Designing a nanobody against a putative pterin-4-alpha-carbinolamine dehydratase

Target, a putative pterin-4-alpha-carbinolamine dehydratase from Micrococcales: MPAPDVLTTEQVHSNLTALPQWRYGLGALRTVLKCESSASALALFSTIGALAQEANHHPDVDWRYDTLFITLTSHDAGSKVTTRDAALARSISAEALNAGATARPELLRTVEIALDTDDVEAISETWRTALGYKRQGDGSLTDPFGRGPALWFQETTTPNVNRFHLDVTVPYSESAPILATLAGGGAALDDGAAPSFVVATDTQGNRLCICTEHDREVD

Starting nanobody binder, numbered sequentially along its chain: QVQLVESGGGLVQAGGSLRLSCAASGRTSGIYRMGWFRRAPGKEREFVATIDWYFDSTFYTDSVKGRFTISRDHAKNTVSLQMNSLRPEDTAVYYCAASRRRGGGHLEEYYKYWGQGTRVTVSA

In silico complex, binder last:
């Protein structure tokens, strides 16, 4: 059973019905808040800081001029969404509304990197050391500070000539227009695993996947 | 809520061929990978081959490389195992398995959904 305050995927989605500004994926709640000005963004950031201090629970915040990118996850729960994340998301949403900020969650993108190998143990330490990452239970490598993309290993005895591909996680509501644009630009799409992911190959044979939070189970 | 049904097992002489098939039905979205495991009499179940939805990448155990080919039908959620140059030591019940979990494609613990198995007997 999960820890008492870790939310199941179903419970996260239930909480999101009251949090339309936020999106769930890759173990976190995320939003983008566009403010009326840089000064307004700074004031909102200060308010978010005060909320975090009072709750003793802190988001990751990336401030870009008039826009705040906010990520909530609980590192002490294995980087999963907890009741603390949901509660702070509610408080941040209320203050963003009071500040006149506009939520832009359709702008969210999260990147992961996949590498084909027939022997993860032979190469994993090289990548862990070079990236300064930590190894997860599923063998993937993640940034301990949450800033860089995770690296996961795709085991195969038939590796692609281009051993790397990118996974780009987008909000579910944005997946169809993104895929339409890719197809219009000439990408070959394989939607056999939709909505979880759609495999795309560009006109030069380079690979990527468009991923959503739907129908995903994480161990 | 995923059902896996194997077919194609039977009796074959050494050096012969068989093609196994596995059909997935139910809530199949989010399945990344399907594969084959086998259990010979008196032995533990062992990995044979797997294919994933990420570019149809495949992984084979050493003893079947070059003799077995795993493939999938993109339109039908089915996976096939073409088994050529069969040997008596290939005799086993063959199980289809499916996973929504990435990493560790040869590890039995990563597969949540399993078929009932189909028997393959290779006579000397």
């Amino acid at each position: 059973m999960p820890a008492p305050d870790v939310l199941t995927t179903e419970q996260v989605h239930s909480n999101l019905t009251a949090l339309p500004q936020w999106r769930y994926g890759l173990g976190a709640l995320r939003t983008v808040l566009k403010c009326e000005s840089s000064a307004s963004a700074l004031a909102l950031f200060s308010t978010i800081g005060a909320l975090a201090q009072e709750a003793n629970h802190h988001p990751d915040v990336d401030w870009r001029y008039d826009t705040l990118f906010i990520t909530l996850t609980s590192h002490d729960a294995g980087s999963k969404v907890t009741t603390r994340d949901a509660a702070l998301a509610r408080s941040i949403s209320a203050e963003a509304l009071n500040a006149g900020a506009t939520a832009r969650p359709e702008l969210l993108r999260t990147v992961e990197i996949a590498l084909d190998t027939d022997d993860v143990e032979a190469i994993s330490e090289t990548w862990r050391t070079a990236l300064g990452y930590k190894r997860q239970g599923d063998g993937s490598l993640t940034d301990p500070f949450g800033r860089g993309p995770a690296l996961w290993f795709q085991e195969t005895t038939t590796p692609n000539v281009n051993r790397f591909h990118l996974d780009v996680t987008v909000p579910y509501s944005e997946s169809a227009p993104i895929l339409a644009t890719l197809a219009g630009g000439g990408a070959a799409l394989d939607d056999g695993a939709a909505p979880s992911f759609v495999v795309a190959t560009d006109t030069q044979g380079n690979r990527l996947c468009i991923c959503t939070e739907h129908d995903r189970e994480v161990d | 809520q995923v059902q896996l049904v194997e077919s194609g097992g039977g009796l074959v002489q050494a050096g012969g061929s068989l093609r196994l098939s596995c059909a997935a039905s139910g809530r199949t979205s989010g399945i990344y990978r399907m594969g084959w495991f086998r259990r010979a009499p008196g032995k533990e179940r062992e990995f044979v081959a797997t294919i994933d939805w990420y570019f149809d990448s495949t992984f084979y155990t050493d003893s079947v490389k070059g003799r077995f080919t795993i493939s999938r039908d993109h339109a039908k959620n089915t996976v096939s195992l073409q088994m050529n140059s069969l040997r008596p030591e290939d005799t086993a019940v063959y199980y289809c398995a499916a996973s929504r979990r990435r990493g560790g494609g040869h590890l039995e613990e990563y597969y949540k959904y399993w078929g009932q198995g189909t028997r393959v007997t290779v006579s000397a």

All structures and binding outcomes here are computed predictions, not measurements.

1. If you try Y54R and G104L in the binder, what outcome do you anticipate? Result: A predicted improvement, making this design the reference, or running best. In CDR2, Arg54 gives up tyrosine's contacts with target Trp152, Gln154 and His165, but keeps Phe197 and Cys209 and adds a salt bridge to Asp167. In CDR3, Leu104 rests against target Glu155, which glycine only grazes. Either swap could account for the gain.

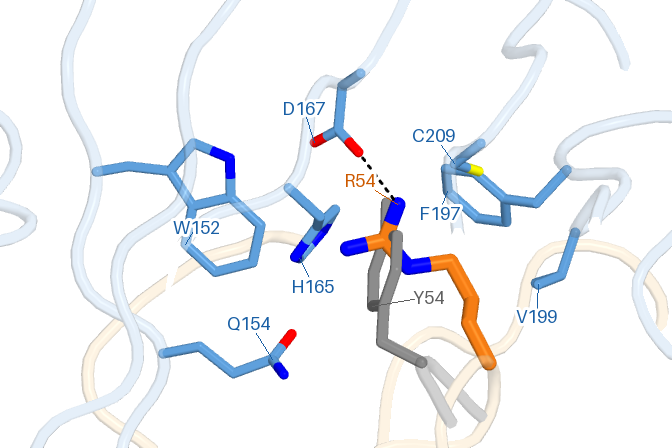
Y54R, with the old side chain gray, the new one orange, and target residues including Asp167 and Phe197 blue. Throughout, dashed lines are the polar contacts of just the one model drawn; the text goes by what most predictions agree on, which may be fewer bonds.

2. What happens to binding if we go with R54I and R102K? Result: Predicted binding gets weaker, so the reference stays. Binder Ile54 reaches target Trp152 and Gln154 but cannot pair with Asp167. Binder Lys102 keeps arginine's bridge to target Glu112 and adds one to Asp167, yet sits near the target's positive Arg216. The lost pairing or the repulsion may be responsible.

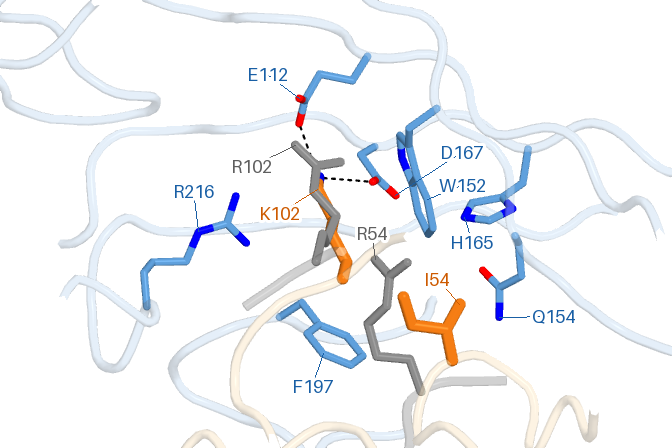
R54I and R102K with target Glu112, Trp152, Asp167 and Arg216.

3. Do F59H and R102M improve complementarity with the target? Result: No, modelled binding worsens, and both are dropped. Binder His59 loses phenylalanine's packing against target Thr156 and Thr157. Binder Met102 still lies against target Trp152 but has no charge to offer Glu112. Both losses plausibly matter.

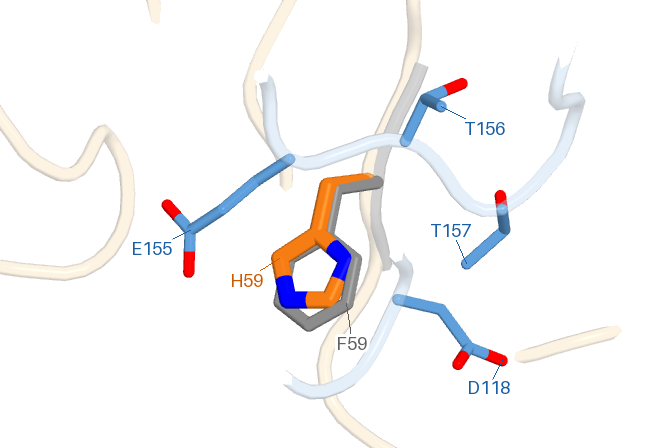
F59H with target Asp118, Glu155, Thr156 and Thr157.

4. Is the R54K, T58I, R101Q variant expected to keep, gain or lose binding? Result: Likely to keep it; the reference stays. Binder Lys54 preserves the bridge to target Asp167, suggesting that either positive side chain can serve. Binder Ile58 holds the target's Thr156 to Thr158 loop through backbone hydrogen bonds, which need no threonine hydroxyl. Binder Gln101 lets go of target Asp219.

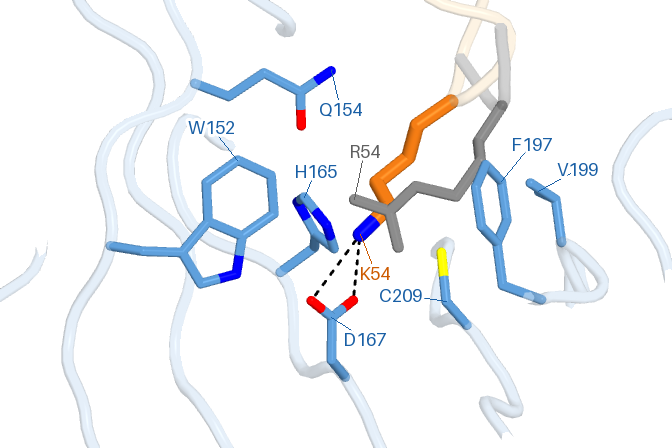
R54K with target Trp152, Asp167 and Phe197.

5. Is R54I alone a gain-of-affinity swap? Result: No, it reduces predicted affinity and is dropped. Binder Ile54 gains contacts with target Trp152 and Gln154 while losing Cys209 and the Asp167 salt bridge. Despite its aromatic residues, this site appears to prefer a long, positive side chain to a branched hydrophobic one.

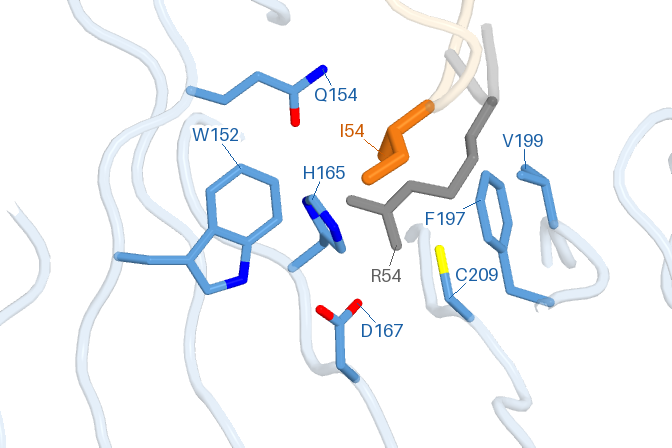
R54I with target Trp152, Gln154, Asp167 and Cys209.

6. Is the D56G variant worse at binding than the reference? Result: No, it is predicted to be better and becomes the reference. Neither residue at binder position 56 touches the target steadily, so the effect seems indirect. Glycine may let CDR2 settle differently: binder Arg54 gains a hydrogen bond to target His165. Binder His106 also gains packing against target Glu155.

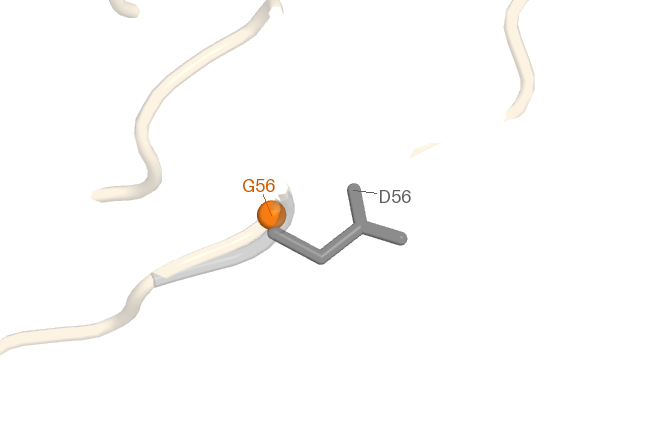
D56G, with no target residue close enough to draw.

7. What would you anticipate from R27G, S29G and D52K together? Result: A large predicted decline; the reference stays. In the reference, binder Arg27 and Ser29 both bond to target Asp215, and binder Asp52 lies against target Gln154. The variant cannot be placed reliably on the target, so its contacts offer no explanation.

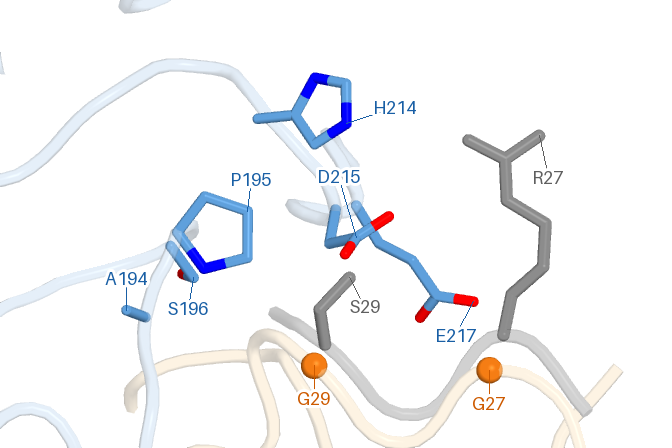
S29G and R27G with target Ser196, Asp215 and Glu217.

8. What happens to binding with Y32R, Y110G and K112D? Result: It improves in the prediction, giving a new reference. In CDR1, Arg32 loses tyrosine's contact with target Trp152 but keeps Phe197 and adds a second bridge to Asp167, despite the target's nearby Arg216. Binder Gly110 gives up target Gly137 and Asp138, while binder Asp112 meets target Val218. The added bridge is an appealing explanation, but no swap is tested alone.

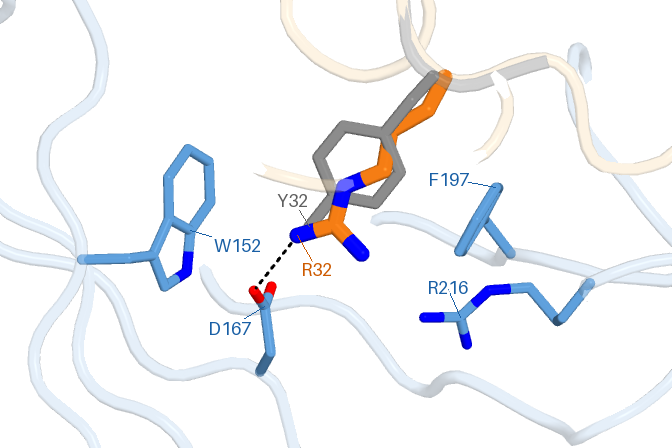
Y32R with target Trp152, Asp167, Phe197 and Arg216.

9. Do R27P and G105S improve the fit at the interface? Result: No, predicted binding is about unchanged, and the reference stays. Binder Pro27 loses arginine's bridges to target Asp215 and Asp219. Binder Ser105 keeps glycine's backbone hydrogen bond to target Glu155 and adds packing there. The effects may cancel, or both may be small.

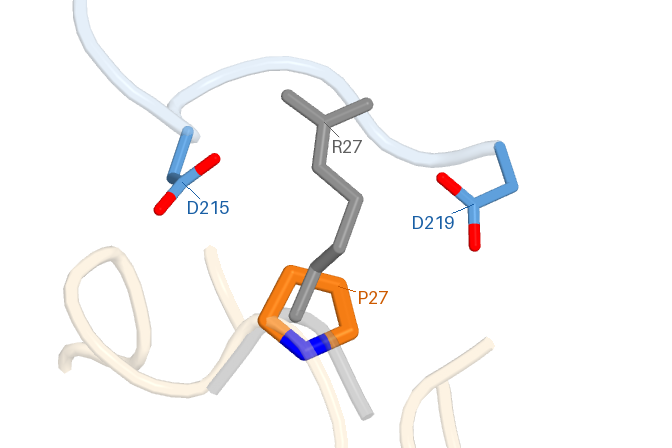
R27P with target Asp215 and Asp219.

10. Should we expect S57R to keep, gain or lose binding? Result: Likely to lose a great deal, so it is dropped. Binder Ser57 forms a hydrogen bond with target Gln154. Arginine trades this for packing and a bridge to target Asp116, but brings its charge near target Arg207. Repulsion, bulk or the missing hydrogen bond may outweigh the new contacts.

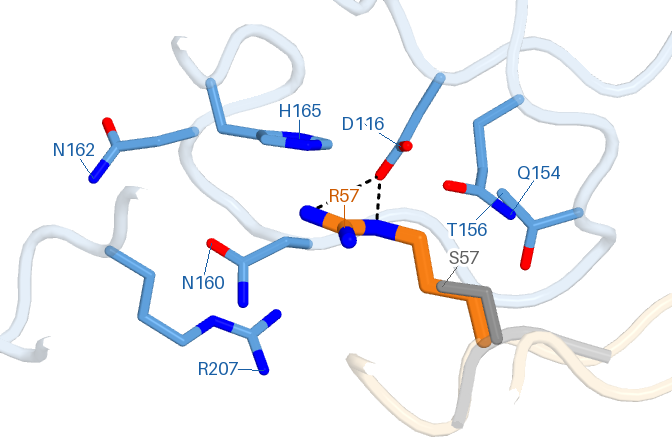
S57R with target Asp116, Gln154, Thr156 and Arg207.

11. Is D52K alone a gain-of-affinity swap? Result: No, predicted affinity falls sharply; the reference stays. Binder Asp52 simply rests against target Gln154, yet with lysine no dependable complex emerges. The negative charge may help organize the binder's arginine-rich loops. This swap could by itself explain trial 7.

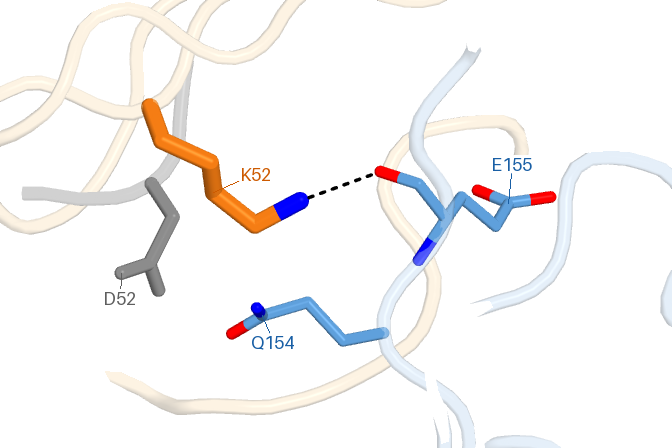
D52K with target Gln154 and Glu155.

12. Is the S29V, R54Y, H106R variant worse at binding than the reference? Result: Yes, far worse in the prediction, and it is dropped. The swaps replace binder side chains that bond to target Ser196, Asp167 and Glu155, respectively. The variant's placement is too uncertain to show which change matters.

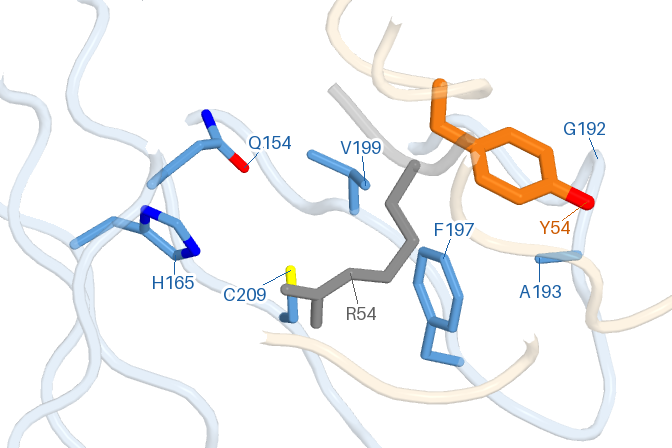
R54Y with target His165, Phe197 and Cys209.

13. If you try S57F, R102G and L104E, what do you anticipate? Result: A steep predicted decline; the reference stays. Binder Phe57 adds packing but loses serine's hydrogen bond to target Gln154. Binder Gly102 forfeits bridges to target Glu112 and Asp138. Binder Glu104 puts a negative charge beside target Glu155, where leucine packs in the reference. All three could contribute.

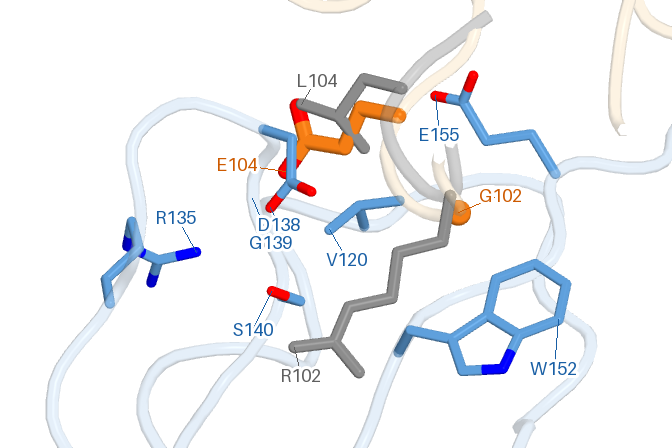
L104E and R102G with target Asp138, Trp152 and Glu155.

14. What happens if we go with G30S and F59H? Result: Predicted binding gets much weaker, and both are dropped. Binder Ser30 loses glycine's backbone hydrogen bond to target Ser196, and binder Arg27 and Arg100 lose their bonds to target Asp215, perhaps because CDR1 shifts. Binder His59 again loses target Thr157, so the blame cannot be assigned.

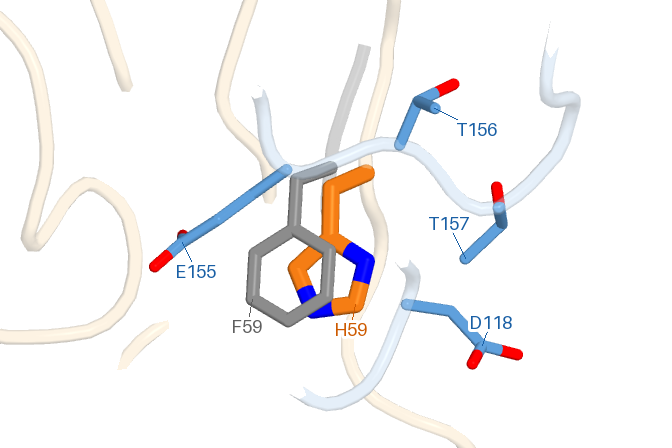
F59H beside target Asp118, Glu155, Thr156 and Thr157.

15. Do D52N and L104M improve complementarity? Result: No, modelled binding worsens greatly; the reference stays. Binder Asn52 gains a hydrogen bond to target Gln154, but binder Arg32 and Arg54 both lose their bridges to target Asp167. This fits a role for binder Asp52 in positioning them, although binder Met104, which loses target Gly139, may contribute.

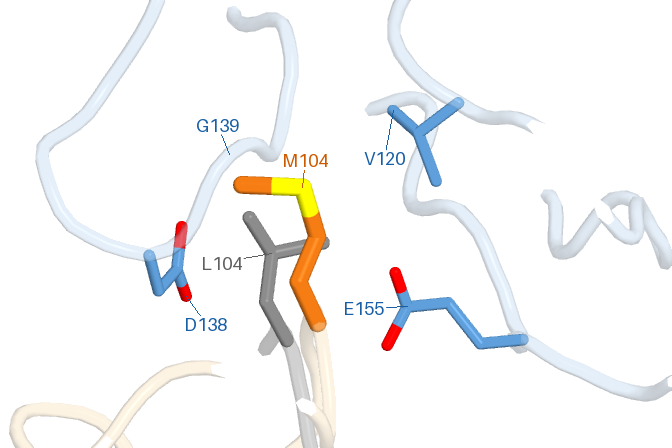
L104M with target Val120, Gly139 and Glu155.

16. Is R100E expected to keep, gain or lose binding? Result: Likely to lose heavily, so it is dropped. Binder Arg100 bonds to the backbone of target Asp215 and lies along Arg216 and Val218. Glutamate loses these contacts and sits near target Glu217, whose acidic loop probably repels it.

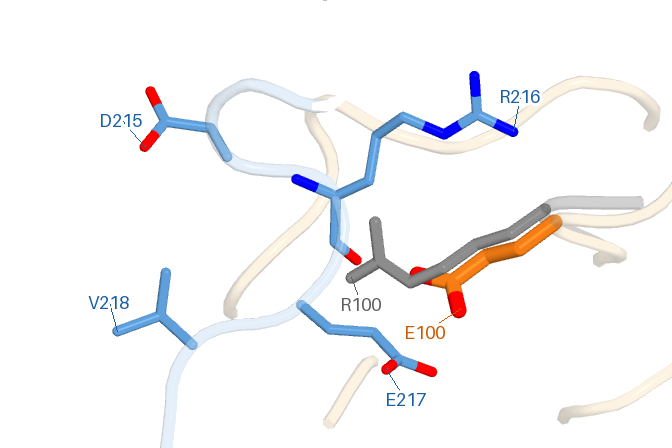
R100E with target Asp215, Arg216, Glu217 and Val218.

The best design comes from trial 8. It carries Y32R, Y54R, D56G, G104L, Y110G and K112D, and is predicted to bind far better than the start, with a confidently modelled interface.

Final sequence: QVQLVESGGGLVQAGGSLRLSCAASGRTSGIRRMGWFRRAPGKEREFVATIDWRFGSTFYTDSVKGRFTISRDHAKNTVSLQMNSLRPEDTAVYYCAASRRRGLGHLEEGYDYWGQGTRVTVSA

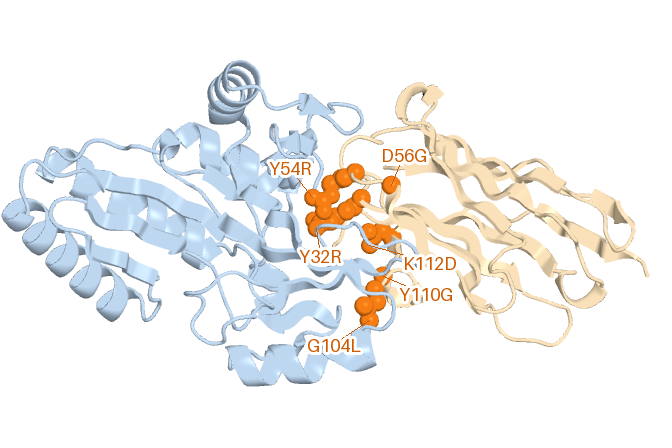
The final complex, with the target pale blue, the binder pale orange and side chains that differ from the start as orange spheres.

The predictions favor positive side chains placed against this target's acidic patches. The clearest cases are binder Arg54 at target Asp167, where lysine may also serve, and binder Arg100 along the target's acidic tail. Combined swaps also support binder Arg32 at target Asp167 and binder Arg102 at target Glu112 and Asp138.

Elsewhere in the binder, they favor a negative Asp52, a flexible Gly56 and a small, polar Ser57. With less certainty, they favor Gly30 and hydrophobic packing from Phe59 and Leu104. Binder Phe55 and the backbone of position 58 also carry contacts, though neither is tested by removal.

They disfavor reversing the binder's charge at 52 or 100, isoleucine at 54, bulky residues at 57 and possibly an acid at 104. An extra salt bridge or hydrogen bond does not guarantee better predicted binding when it displaces existing ones.